# Mutating a minibinder against a cyanobacterial DUF3539 protein

The site on this DUF3539 family protein from Cyanobacteriota posed a mixed chemical problem. Aromatic and aliphatic side chains lay alongside polar and charged ones, so a 67-residue minibinder had to cover greasy surface without stranding groups that needed water or a partner.

Target sequence: MNHQSNETYLNHPTFGLLYRICLIENDRELFTTLYAQRLFFIVVITSGNLTFEPISRSDARLLVENRLRKLRQSNVSHEYQKLNQVYQQTFQ

Starting binder: SNIVETERKIFNITLSDPDINNDEKIDVLRPVLGMLYAINVPPYLEEAKEQLIKDTIKAIAEVKARQ

Folding the sequences together gives this model.
Amino acid sequence: MNHQSNETYLNHPTFGLLYRICLIENDRELFTTLYAQRLFFIVVITSGNLTFEPISRSDARLLVENRLRKLRQSNVSHEYQKLNQVYQQTFQ
Amino acid sequence: SNIVETERKIFNITLSDPDINNDEKIDVLRPVLGMLYAINVPPYLEEAKEQLIKDTIKAIAEVKARQ
């Protein structure tokens, strides 16, 4: 059963499927284009709406690095290792 | 942010990102142009939409000329 929540995939009106990278804050998550280009979006849920805020690759990289630091500080080993793998594959 | 503003940001990021090659620029700019033709916007956004359409057409032509 496909859920169109903010778990793994969301549909962007222009680019189709986006893949979730990580949580940034409580209501902000980072997504990227599934194939082809490496465009990055902060997805925000407000009052039942989804918004897609485009950001640069360098800003996306910094946000993921900050999240990795938080995960390491919180000793969330499994989530850290999964995100670190995605980080290496996405930003090299 | 409104839809025209967010499509403009995508346009700007795409043209300035050193990691996006010319083929990838075309692959981003074509969907942007398609979205702009498909949407209806409030009157106060019509000129911004028209300008972004013109800029996107020009950018596609310029990127293709460099290939």

Every structure and outcome here was predicted, and none came from a binding measurement. Each variant was made from and compared with the incumbent, the best design up to that point. All mutations were in the binder.

## 1. Glu7 to Asn, Lys9 to Asn, Val28 to Arg

Together these mutations were expected to hurt badly. In the starting design, Glu7 hydrogen-bonded to target Thr14, Lys9 formed a salt bridge with target Glu53, and Val28 rested against target Phe15, Gln37 and Leu39. The variant could not be placed reliably. Lost polar pairings and a long cation beside hydrophobic surface were both plausible causes.

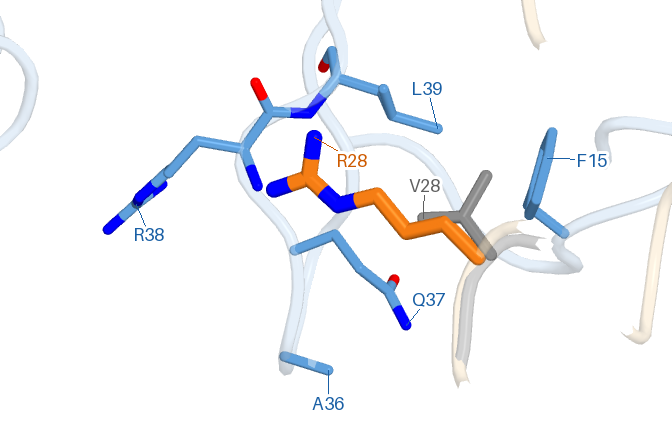
Val28 to Arg, overlaid on the earlier pose near target Phe15, Gln37 and Leu39, with the old side chain gray, the new one orange and the target blue. These views use one predicted model apiece and draw its polar contacts as dashes; only those that persist from model to model count as bonds in the text.

## 2. Asn22 to Leu, Arg30 to Lys, Pro31 to Leu

This trio in helix 2 was expected to help greatly, and the variant became the incumbent. Positions 22 and 30 had no stable target contact before or after. Pro31 had touched target Phe15, whereas Leu31 lay against target Tyr35 and Leu39.

The binder shifted, bringing its Ile3 onto target Thr14 and Phe15 and its Thr6 onto Phe15. Binder Glu7 lost its hydrogen bond, and Val28 left target Phe15 and Leu39. Leucine probably offered better hydrophobic packing and a more regular helix than proline, although its contribution was not isolated.

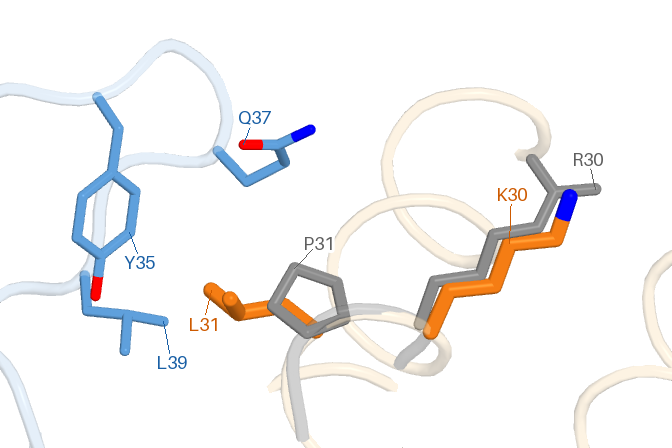
Pro31 to Leu and Arg30 to Lys with target Tyr35, Gln37 and Leu39, the old binder overlaid on the new pose.

## 3. Met35 to Tyr

Tyrosine here was expected to hurt severely. Met35, in helix 2, had leaned on target Phe15, and the variant had no dependable binding pose. A rigid ring with a hydroxyl may not have fitted where flexible methionine did.

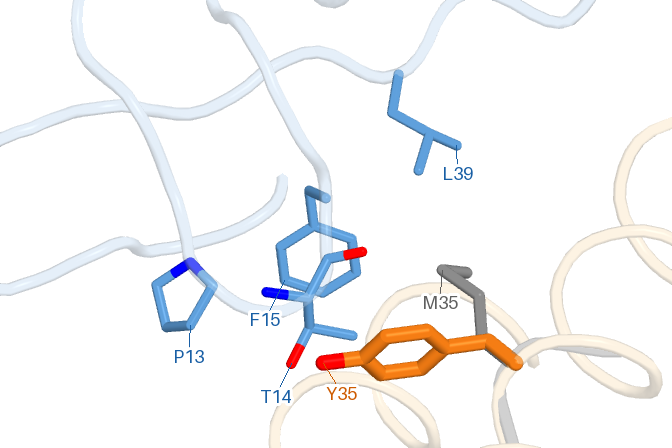
Met35 to Tyr, overlaid on the earlier pose near target Pro13, Thr14, Phe15 and Leu39.

## 4. Ile20 to Leu

This loop mutation was expected to help and was carried forward. Ile20 had packed against target Arg57, while Leu20 only grazed it, so the contacts did not explain the gain.

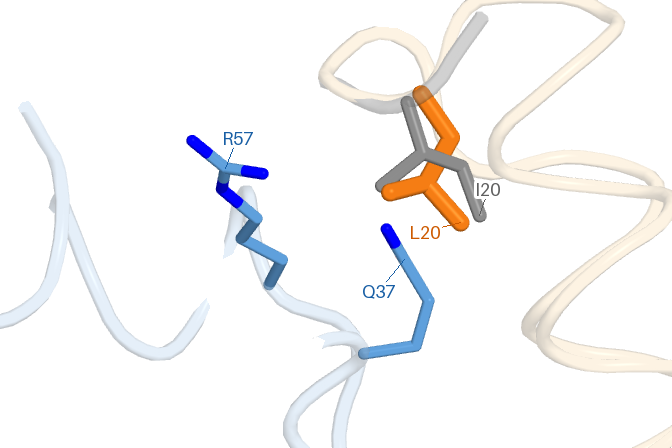
Ile20 to Leu beside target Gln37 and Arg57.

## 5. Val28 to Leu

Little change was expected from leucine, and the incumbent kept valine. Both side chains met target Gln37 from helix 2, and the extra carbon found no new partner.

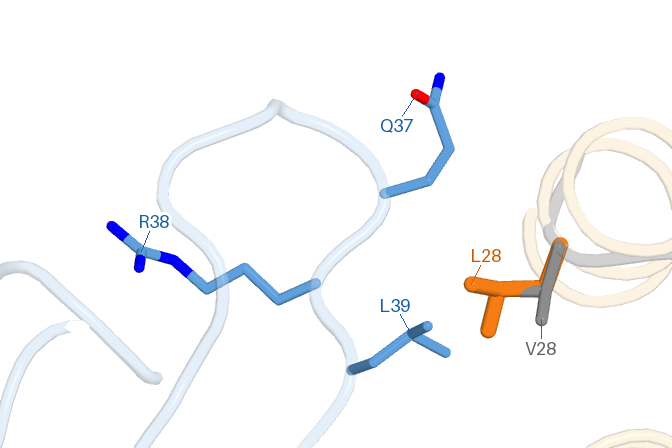
Val28 to Leu with target Gln37, Arg38 and Leu39.

## 6. Leu31 to Tyr

The swap was expected to hurt a great deal. Leu31 had sat against target Tyr35 and Leu39, but with tyrosine no trustworthy arrangement emerged. That patch seemed ill suited to a larger, more polar side chain.

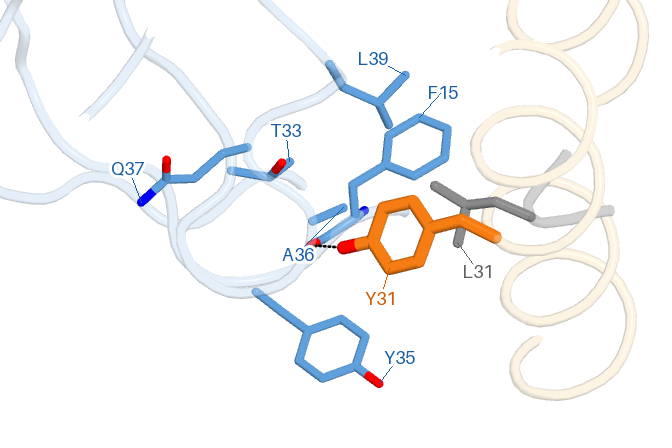
Leu31 to Tyr among target Phe15, Tyr35, Gln37 and Leu39.

## 7. Val28 to Thr

Threonine was expected neither to help nor to hurt, and it was not kept. Valine's packing against target Gln37 gave way to glancing contact with Gln37 and Leu39. Along with the leucine result, this suggested that position 28 contributed little in this pose.

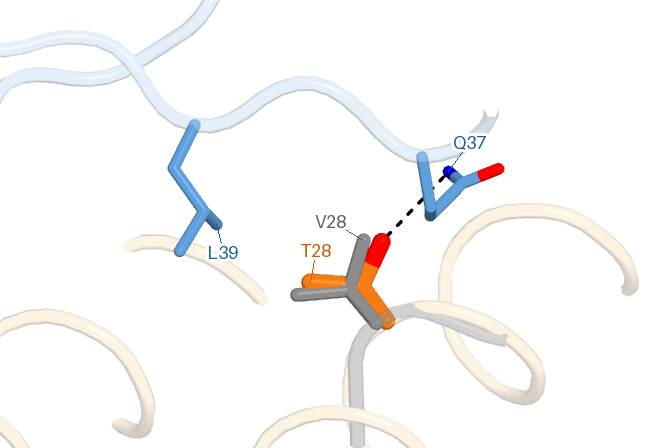
Val28 to Thr next to target Gln37 and Leu39.

## 8. Pro18 to Asn

This mutation was expected to make little difference, so the incumbent stood. Pro18, in the loop after helix 1, had touched target Ser58, while asparagine made no lasting contact. That touch was apparently dispensable.

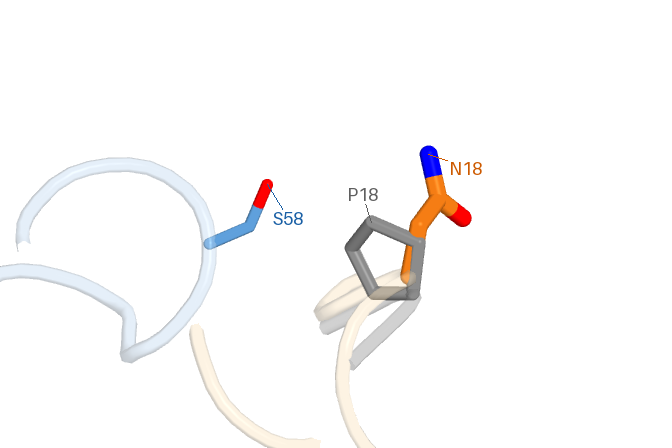
Pro18 to Asn near target Ser58.

## 9. Leu31 to His

Histidine was expected to hurt sharply. It lay against target Thr14 and Phe15 instead of leucine's partners, Tyr35 and Leu39. The binder shifted, regaining the hydrogen bond from its Glu7 to target Thr14, while its Ile3 left Thr14 and Phe15 and its Thr6 left Phe15. These contacts resembled those seen with Pro31, suggesting that leucine held the favored pose in a way that proline and the polar rings could not.

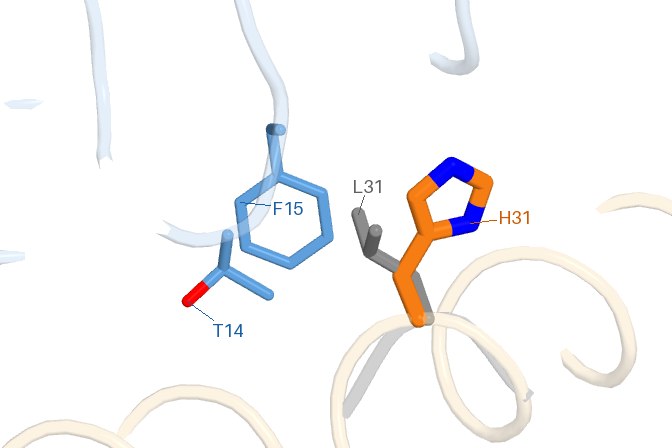
Leu31 to His with target Thr14 and Phe15, the old binder overlaid on the new pose.

## 10. Met35 to Leu

The expected effect was about neutral, and methionine stayed. Leucine kept the contact with target Phe15 but lost the one Met35 now made with Thr14, while binder Leu20 settled against target Arg57. Given the tyrosine result, position 35 appeared to prefer a medium-sized nonpolar side chain.

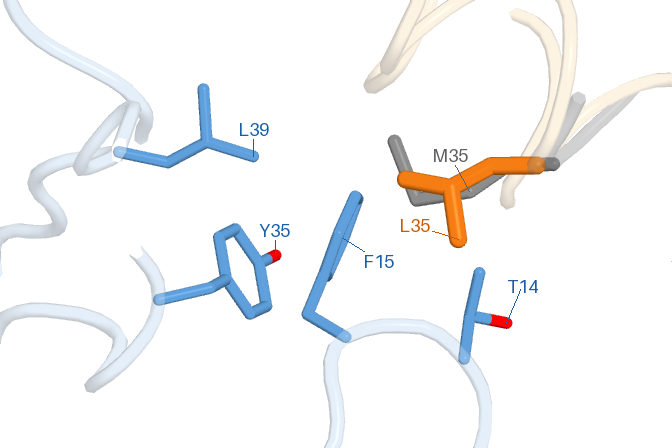
Met35 to Leu with target Thr14, Phe15, Tyr35 and Leu39.

## 11. Thr6 to Phe, Glu24 to Gln, Ile39 to His

This combination was expected to hurt heavily. Phe6 kept threonine's contacts with target Phe15 and Pro54 and added Phe41 and Phe52, but its helix 1 neighbors Ile3 and Glu7 came off Phe15. Glu24 in helix 2 had touched target Gln37 and formed a salt bridge with Arg57, whereas neutral Gln24 lay against target Arg38. Loop position 39 only brushed target Thr14 either way. The lost charge pair and displaced neighbors may have outweighed the added aromatic packing.

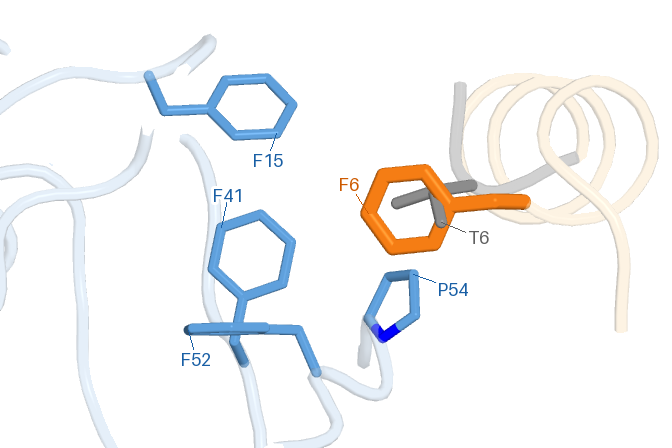
Thr6 to Phe with target Phe15, Phe41, Phe52 and Pro54.

## 12. Glu7 to Tyr, Asp19 to Glu, Val28 to Leu

These three were expected to hurt greatly. Tyr7 added target Thr14 to the existing Phe15 contact, and position 28 stayed on target Gln37. In the loop, Glu19 preserved aspartate's salt bridges to target Arg57 and Arg61 and gained a backbone hydrogen bond with Arg57. Binder Asp17, however, stopped packing against Arg57 and traded its hydrogen bond to the target Ser58 backbone for another with that residue. Since Leu28 alone had been neutral, suspicion fell on the other two mutations.

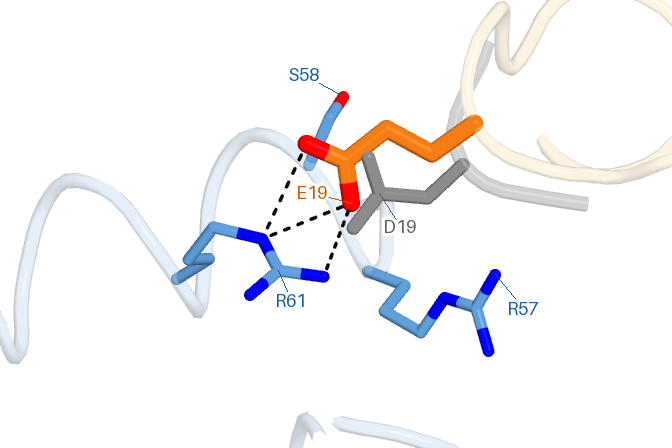
Asp19 to Glu with target Arg57, Ser58 and Arg61.

## 13. Asp17 to Leu

On its own, this loop mutation was expected to hurt badly. Asp17 had nestled against target Ser56 and Arg57 and hydrogen-bonded to the backbone of Arg57 and Ser58. The leucine variant could not be positioned with confidence. The carboxylate probably capped exposed amide groups at the start of the target helix, which a hydrocarbon side chain cannot do.

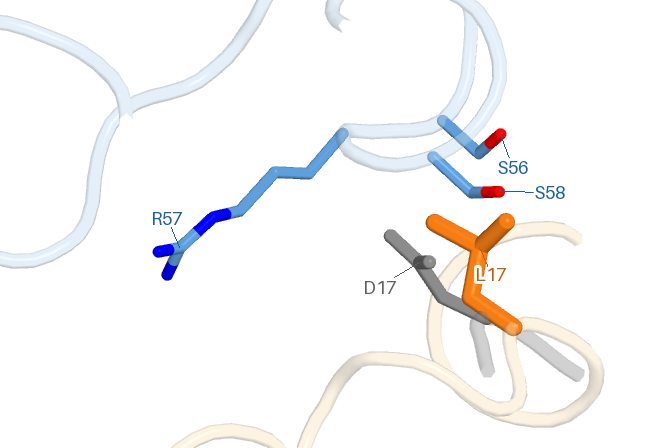
Asp17 to Leu, overlaid on the earlier pose near target Ser56, Arg57 and Ser58.

## 14. Asp19 to Glu

Lengthening this acid was expected to hurt, though less than variant 12. The salt bridges to target Arg57 and Arg61 survived, but packing moved from Arg57 and Ser58 to Ser58 and Arg61. Binder Asp17 again lost its packing against target Arg57 and swapped its Ser58 backbone bond for another hydrogen bond. The extra methylene seemed to preserve charge pairing at the cost of loop geometry.

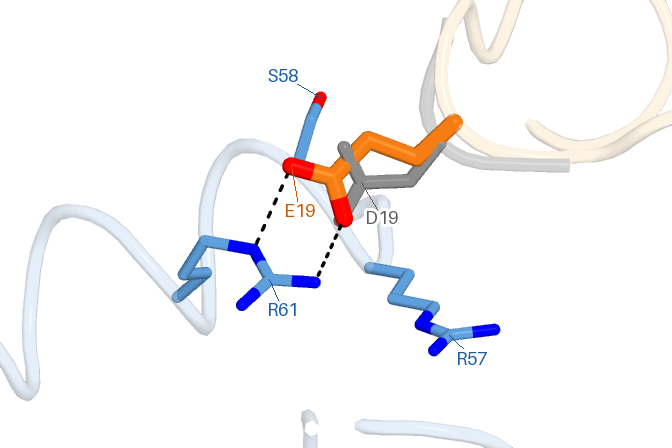
Asp19 to Glu beside target Arg57, Ser58 and Arg61.

## 15. Ile10 to Val, Asp19 to Tyr, Glu24 to Tyr

The set was expected to hurt severely. Val10 in helix 1 retained target Phe15, Phe41 and Pro54 but no longer reached Leu39. Tyr19 and Tyr24 touched target Arg57 and Gln37 respectively, without the acids' salt bridges. The pose shifted, pulling binder Ile3 and Thr6 off target Phe15. Lost charge pairing was a likely cause, though it could not be separated from the reduced packing.

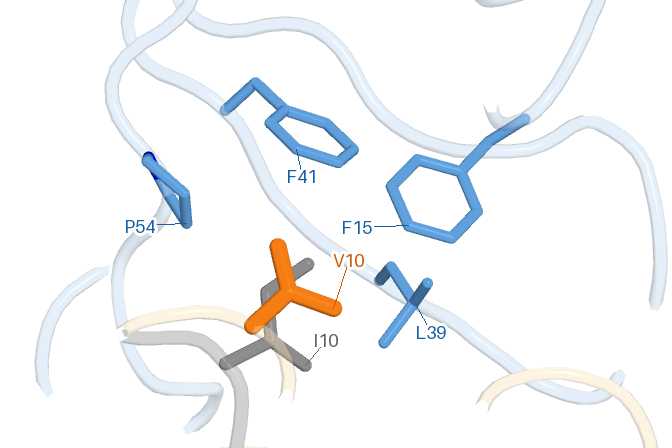
Ile10 to Val with target Phe15, Leu39, Phe41 and Pro54.

## 16. Ile3 to Val, Asp19 to Glu, Leu20 to Ile

These conservative mutations were expected to hurt a great deal. Val3 lost isoleucine's hold on target Thr14 and Phe15. Glu19 paired with target Arg57 but no longer Arg61, and position 20 skimmed target Leu39 instead of Arg57. Binder Asp17 also lost its bond to the target Ser58 backbone. Glu19 and Ile20 had each fared worse in single comparisons, so the share due to Val3 remained unknown.

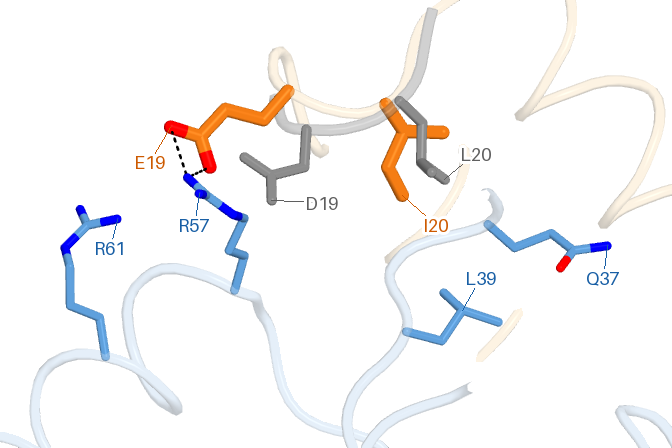
Asp19 to Glu and Leu20 to Ile with target Gln37, Leu39, Arg57 and Arg61, the old binder overlaid on the new pose.

## The final design and what the target favored

Variant 4 was the best overall, predicted to be far better than the start. It carried Ile20 to Leu, Asn22 to Leu, Arg30 to Lys and Pro31 to Leu.

Final binder: SNIVETERKIFNITLSDPDLNLDEKIDVLKLVLGMLYAINVPPYLEEAKEQLIKDTIKAIAEVKARQ

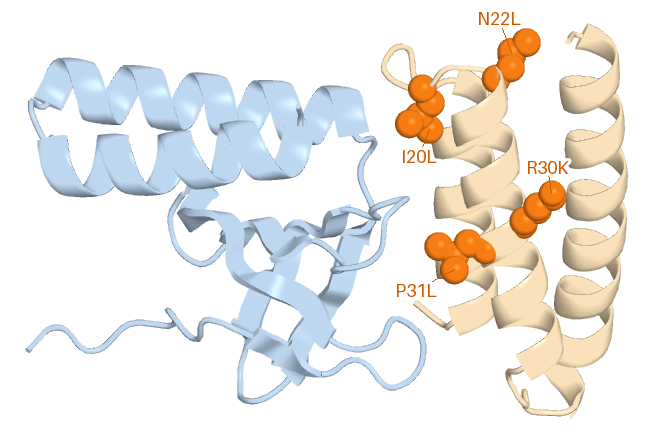
The final complex, with the target pale blue, the binder pale orange and side chains differing from the start as orange spheres.

The predictions favored medium-sized nonpolar side chains over the target's hydrophobic surface: leucine at binder position 31 against target Tyr35 and Leu39, and methionine or leucine at 35 against target Phe15. Binder Ile3, Thr6, Ile10 and Ile13 spanned the surface from target Phe15 to Pro54, and binder Lys9 paired with target Glu53, though none was tested alone.

Around target Arg57, Ser58 and Arg61, the predictions favored precisely placed binder acids: Asp17 for backbone hydrogen bonds, and Asp19 and probably Glu24 for salt bridges. Leucine was preferred to isoleucine at 20, while 18 tolerated asparagine and 28 tolerated leucine or threonine. The modelled choices to avoid were tyrosine or histidine at 31, tyrosine at 35, leucine at 17 and the longer glutamate at 19.